A tyrosine at the very end of the target chain marked one edge of this site, beside a helical surface rich in isoleucine. The target was restriction endonuclease subunit S from Ureaplasma parvum, possibly a single domain of it, and the binder was a 77-residue miniprotein. All structures and verdicts on binding here came from computation, with no experiment behind them.

Target: MTFSIGSIMSIYKLYELVNIYKGSNLITKKYIEQNEGIYPVISSKTTENGVYGFINTYDYEKDKITMSSDGENAGTTFWQEKNFSLTNHALVFIMNKLIKYNYKYLFLTLKKHESKIKELIISGSTRPSVSLSLLKSINIKLPSIEEQNAIIDIIEQVITCSIFYY

Starting binder: MTRLELLRKLLEAAEKFKEENPEASGEVYVYLDKDGEPVVSRDPPDDGDIELYRIKAANSSELLAQVIAKGIPVEIA

In silico complex, binder last:
């Protein structure tokens, strides 16, 4: 095997890999206070993996990519290890399965290039926010599925704690 | 040594660093020593070592996350 094995990259638009959904405007601070529980609510307000509070229900099953949609943390991506809900200040990326790829590898690609991605997708002069149309159109370079899986397998074998806190 | 073998060794070194330095903050060096082994250390590399990158982190968990994201630079593998 040479250094060039797995160096061939395919390029996809992000919309070819995921469907992107905005969270609920019904999950307010008051709602959280009245419905406290164990499931995280993801918003754009905190650095603790995007967690704003905890409620007694969830809208999404664990193992998903989320992104802060506006505010100081706009464009920051997180991995949600627990079942969760989103406010309308966060986005969730749902694998659409049109292209065969490793979803966890996509997350690492987004984190690796996070600063550059923010430069491409954040708009607005007064309050930073993610442009959904620009986000959907970013180019994602992926190696072969075999290489993606091999890299994720190594990470999961070696790393004993959560790899997805900032 | 293959790129995947280097990645495994790098991640092992980073995990060990985190375990040994749970409250670490500040600048950390990531490099290959003269035997080609990945090292994560607060000490800078010696002459003959190959610096891969430096990480400024508020804590050891952030450090580990950055090492995972940066991995092994393509030009080294």
């Amino acid at each position: 095997m040479t250094f060039s094995i797995g160096s061939i990259m395919s390029i996809y638009k992000l919309y070819e890999l995921v469907n992107i959904y905005k969270g609920s405007n019904l999950i307010t601070k008051k709602y959280i206070e009245q419905n406290e529980g164990i499931y995280p609510v993801i918003s754009s307000k905190t650095t603790e993996n995007g967690v704003y509070g905890f409620i007694n229900t969830y809208d999404y099953e664990k193992d998903k990519i989320t992104m802060s949609s506006d505010g100081e943390n706009a464009g920051t991506t997180f991995w949600q290890e627990k079942n969760f809900s989103l406010t309308n200040h966060a986005l969730v990326f749902i694998m659409n399965k049109l292209i065969k790829y490793n979803y966890k590898y996509l997350f690492l690609t987004l984190k690796k290039h996070e600063s550059k991605i923010k430069e491409l997708i954040i708009s607005g002069s007064t309050r930073p926010s993610v442009s959904l149309s620009l986000l959907k159109s970013i180019n994602i370079k992926l190696p072969s599925i075999e290489e993606q899986n091999a890299i994720i397998d190594i990470i999961e074998q070696v790393i004993t704690c959560s790899i997805f806190y900032y | 040594m293959t790129r995947l073998e280097l990645l495994r060794k790098l991640l092992e070194a980073a995990e060990k660093f985190k375990e040994e330095n749970p409250e670490a903050s500040g600048e950390v060096y990531v490099y290959l020593d003269k035997d080609g082994e990945p090292v994560v250390s607060r000490d800078p590399p010696d002459d003959g070592d190959i610096e891969l990158y430096r990480i400024k982190a508020a804590n050891s968990s952030e450090l580990l996350a950055q090492v995972i994201a940066k991995g092994i630079p393509v030009e080294i593998a």

The binder's first helix laid Leu4, Leu7 and Leu11 along the target's Ile151, Ile154, Ile155 and Val158. Its second helix set Ile68 among hydrophobic residues and reached the target's Tyr166. Each trial altered the incumbent, the best binder up to that point.

Trial 1, Ser61Leu, gave a large predicted loss. The serine, on the second helix, had no consistent target contact, and the variant could not be placed with confidence, so contacts offered no explanation.

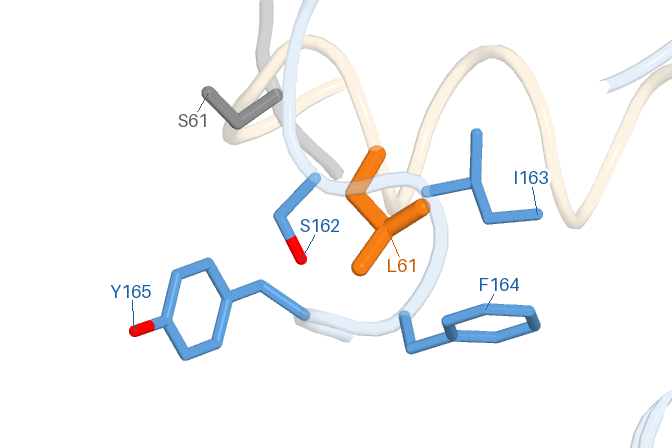
Ser61Leu overlaid on the earlier pose near target residues Ser162 to Tyr165, with the old side chain gray, the new one orange and the target's residues blue. The close-ups each come from a single predicted structure, whose polar contacts are dashed; only those that persist from model to model count as bonds in the text.

In trial 2, Glu62Val was computed to be unfavorable. The glutamate had rested against the target's Tyr166, and the variant had no reliable pose. A short, branched valine may have lacked the reach, or suited the helix less well.

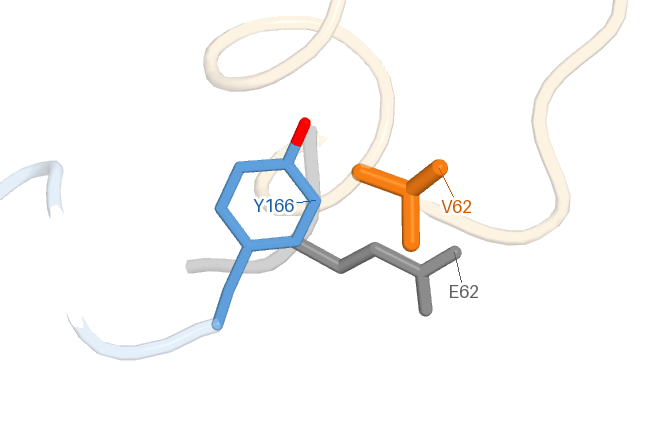
Glu62Val beside the target's Tyr166.

Trial 3 paired Arg3Phe with Ile68Arg and was predicted to weaken binding greatly. The binder's Arg3 had formed a salt bridge with the target's Glu147, while Ile68 had nestled among the target's Leu108, Ile155, Ile159 and Ile163. Losing an ion pair and putting a charge among hydrocarbons were both plausible costs, but they could not be separated, and no dependable pose emerged.

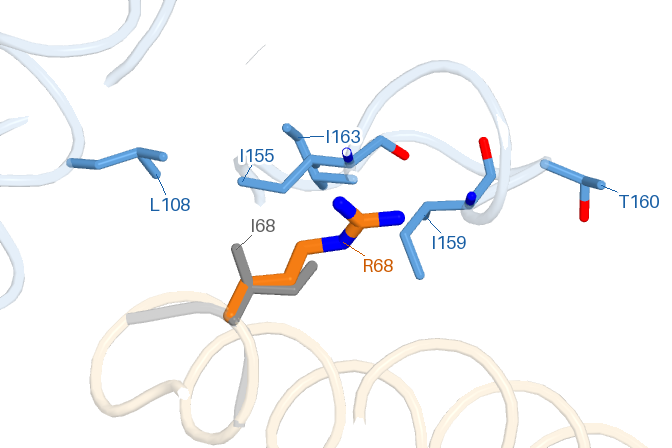
Ile68Arg overlaid on the earlier pose, with the target's Leu108, Ile155, Ile159 and Ile163.

Arg3Leu, in trial 4, brought a large predicted loss. The variant's placement was uncertain, but leucine could not pair with the target's Glu147, which suggested that this pose relied on the charge at the start of the first helix.

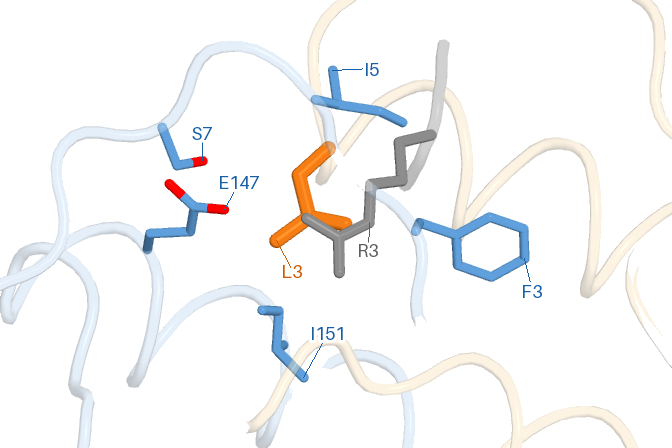
Arg3Leu near the target's Phe3, Ile5, Glu147 and Ile151.

Trial 5, Arg8Asp, was computed to be strongly unfavorable. From the first helix, the arginine had hydrogen-bonded to the target's Gln157. Aspartate, shorter and oppositely charged, probably could not replace it, though no trustworthy pose was available to show this.

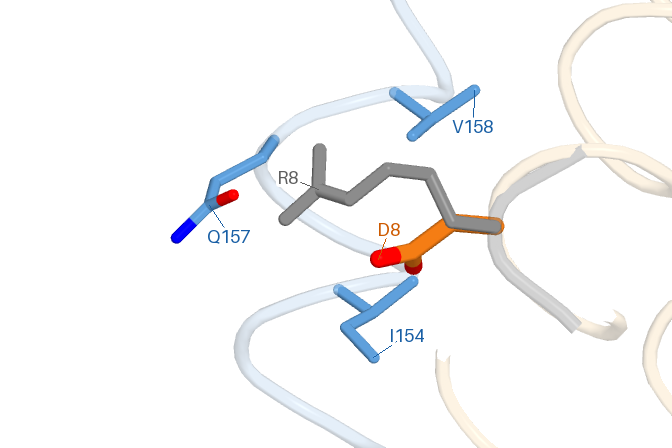
Arg8Asp overlaid on the earlier pose, with the target's Ile154, Gln157 and Val158.

Gly71Ala and Val74Ser together gave a predicted gain in trial 6. Neither old residue had held a stable contact. The binder shifted, and Ala71, on the second helix, grazed the target's Phe3. Ser74, on the last strand, lay against the target's Thr109 and hydrogen-bonded to it, while its backbone bonded to Lys112 and His113. Between them, the binder's Ile72 and Pro73 engaged the target's Leu108, Lys112 and Ile151, although Leu11 left the target's Ile154 and Ile68 left its Ile159. A small hydroxyl seemed suited to this polar patch, but neither substitution was tested alone. Both were carried forward.

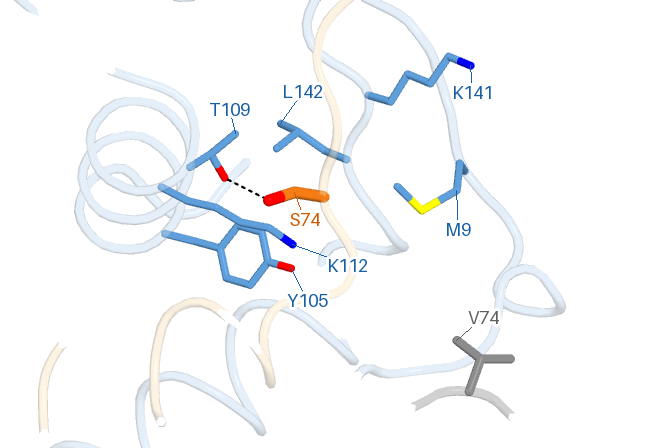
Val74Ser, with the old binder overlaid on the new pose, near the target's Tyr105, Thr109, Lys112 and Lys141.

Trial 7 combined Ser74Pro with Ala77Ser, for a large predicted loss. Pro74 only brushed the target's Met9 and Lys112, giving up the serine's hydrogen bonds. The last strand also lost its backbone pairing with the target's Asn139 and Lys141, from binder positions 77 and 75, and the binder's Ile76 left the target's His113 and Lys116. Proline lacks both a hydroxyl and a backbone NH, making it the likelier cause, though this trial could not prove it.

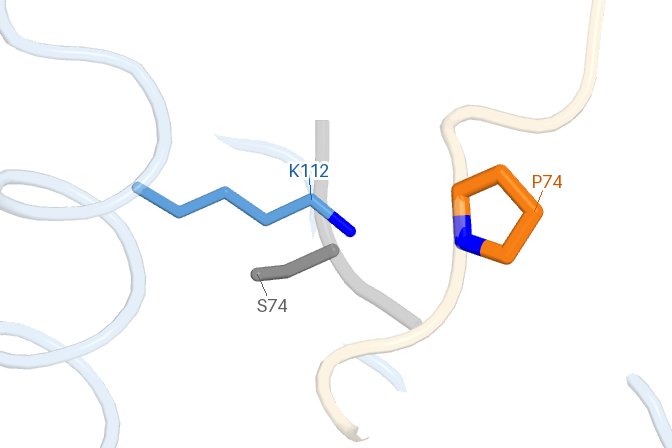
Ser74Pro, with the old binder overlaid on the new pose, beside the target's Lys112.

Leu4Ala with Glu15Tyr, both on the first helix, was predicted to weaken binding in trial 8. Ala4 kept little of the leucine's contact with the target's Ile154. Tyr15 retained the contact with the target's Ile159 and a hydrogen bond to Thr160, and reached Cys161, but lost the bond to the Thr160 backbone. The binder's Ile68 regained the target's Ile159. Either substitution could have carried the cost.

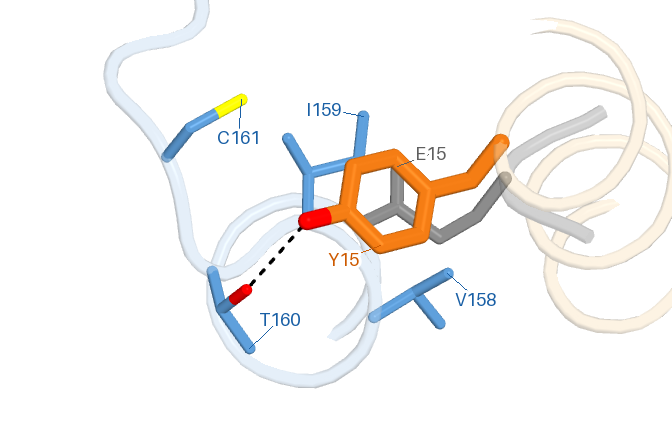
Glu15Tyr with the target's Val158, Ile159, Thr160 and Cys161.

Trial 9, Lys70Thr, left predicted binding essentially unchanged, and the incumbent stayed. On the second helix, both side chains merely skimmed the target's first three residues. Elsewhere, the binder's Leu11 picked up the target's Ile159, and Ile76 traded the target's Lys116 for Ile140, to no net effect.

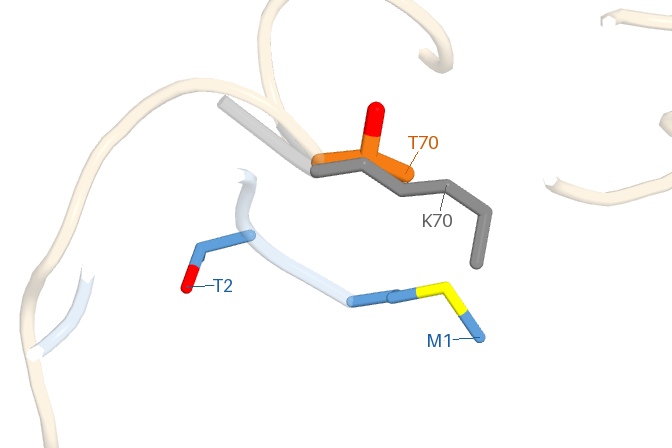
Lys70Thr near the target's Met1 and Thr2.

In trial 10, Ile68Phe was computed to be highly unfavorable. The isoleucine had touched the target's Ile155 and Ile163, whereas the phenylalanine kept only Ile163. Hydrophobicity was apparently not enough, and the rigid ring probably fitted this recess poorly.

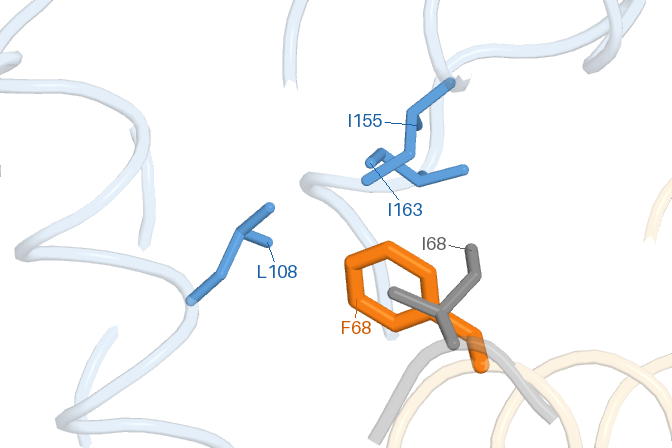
Ile68Phe among the target's Leu108, Ile155 and Ile163.

Trial 11, Ala65Phe, was predicted to strengthen binding. The alanine, on the second helix, had touched only the target's Tyr166, while the ring kept that contact and extended to Lys111. It likely filled open space between the tyrosine and the lysine's hydrocarbon stem. This variant became the incumbent.

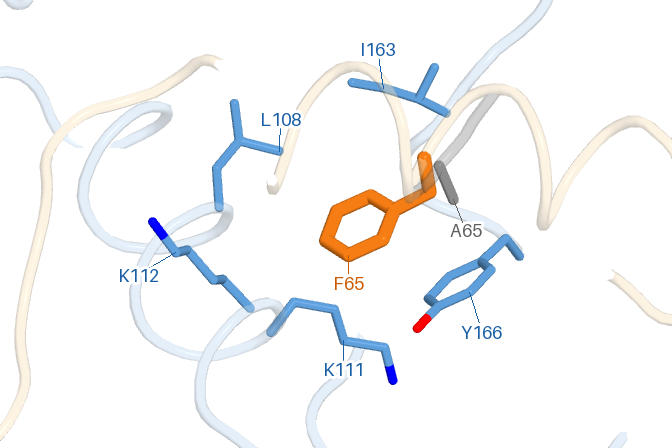
Ala65Phe with the target's Leu108, Lys111, Lys112, Ile163 and Tyr166.

A large predicted loss followed Ile72Asn in trial 12. This loop isoleucine had lain against the target's Leu108 and Lys112. Asparagine kept the Lys112 contacts and hydrogen-bonded to the target's Tyr105 and Thr109, but abandoned Leu108. The binder's Pro73 lost the target's Tyr105 and Ile151, and Arg8 slipped off the target's Ile154, although Arg3 gained a bond to the backbone of the target's Phe3. The added hydrogen bonds apparently could not repay the lost hydrophobic contact.

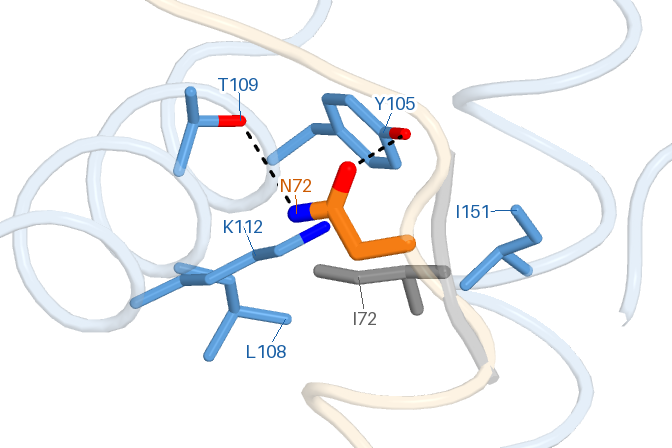
Ile72Asn among the target's Tyr105, Leu108, Thr109, Lys112 and Ile151.

Ala69Leu was computed to be favorable in trial 13. Like the alanine, the leucine touched the target's Lys112 and bonded to it through its backbone, but it also reached Leu108 and Lys111. This broader nonpolar contact from the second helix probably outweighed the loss of the binder's Ile72 side-chain contact with Lys112 and of Glu15's bond to the target's Thr160 backbone. The binder's Leu4 also met the target's Ala150. The substitution was kept.

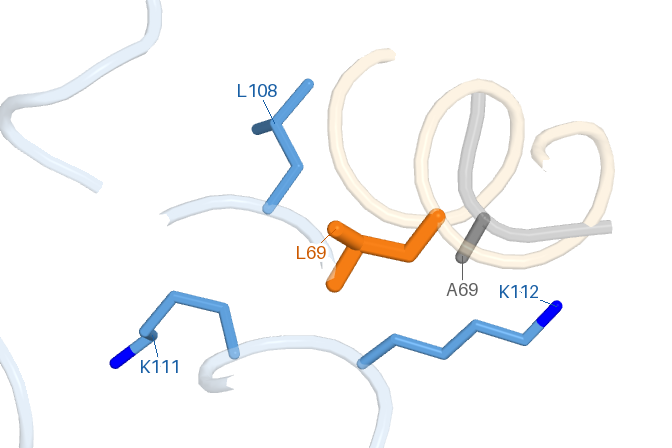
Ala69Leu with the target's Leu108, Lys111 and Lys112.

Trial 14 tested Ala77Ser alone and yielded a predicted gain. Both residues paired backbone to backbone with the target's Asn139, so local contacts did not explain it. Farther away, the binder's Leu4 exchanged the target's Ala150 for Ile5, Leu52 met the target's Met1, and Ala71 formed a backbone bond with the target's Phe3. The serine was retained, and the result pointed further toward proline as the problem in trial 7, although the background had changed.

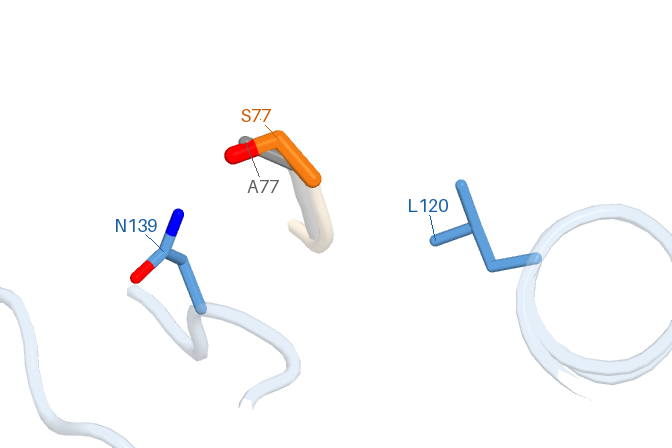
Ala77Ser near the target's Leu120 and Asn139.

Ser61Lys, in trial 15, was computed to be about neutral and was not adopted. The serine by then touched the target's Tyr166, while the lysine instead met Cys161 and hydrogen-bonded to the backbone of Ser162, seemingly an even exchange. Leucine's earlier loss here was therefore hard to blame on size alone, though it had come before the pose shifted.

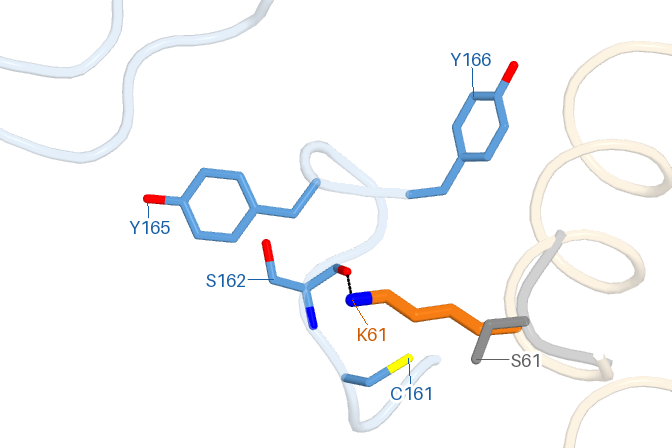
Ser61Lys near the target's Cys161, Ser162, Tyr165 and Tyr166.

The best design was the one from trial 14, carrying Ala65Phe, Ala69Leu, Gly71Ala, Val74Ser and Ala77Ser. It had a confidently modelled interface and a large predicted gain over the start.

Final binder: MTRLELLRKLLEAAEKFKEENPEASGEVYVYLDKDGEPVVSRDPPDDGDIELYRIKAANSSELLFQVILKAIPSEIS

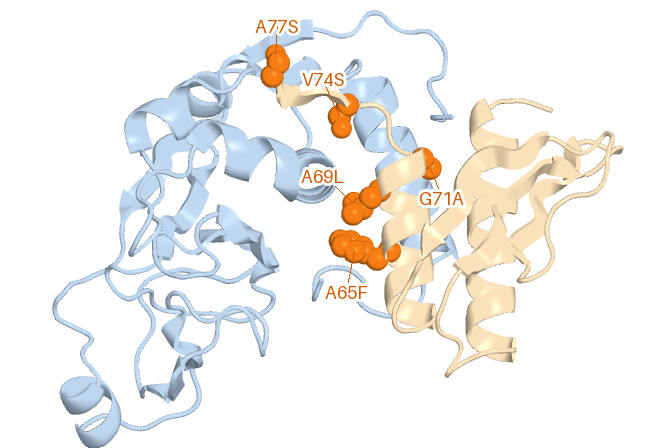
The whole final complex, with the target pale blue, the binder pale orange and the side chains that differ from the start as orange spheres.

The predictions favored a hydrophobic center with carefully matched shapes. On the binder, that meant leucines at 4, 7 and 11 along the target's isoleucine-rich helix, Ile68 against its Ile155 and Ile163, and Ile72 against its Tyr105 and Leu108. Larger nonpolar side chains were favored at binder positions 65 and 69, with phenylalanine reaching the target's Lys111 and Tyr166, and leucine covering its Leu108, Lys111 and Lys112.

Around that center, the favored binder had a small polar residue at 74 for the target's Thr109 and His113, and a last strand, ending in serine, free to pair with the target's Asn139 and Lys141. Its Arg3, Arg8 and Glu62 resisted the replacements tried in the starting pose, though among their original contacts only Arg8's bond to the target's Gln157 persisted in the final model. Binder position 70 tolerated threonine, and 61 tolerated lysine. The predictions argued against an aromatic ring at 68, asparagine at 72 and leucine at 61, and, less directly, against a charge at 68 or proline at 74.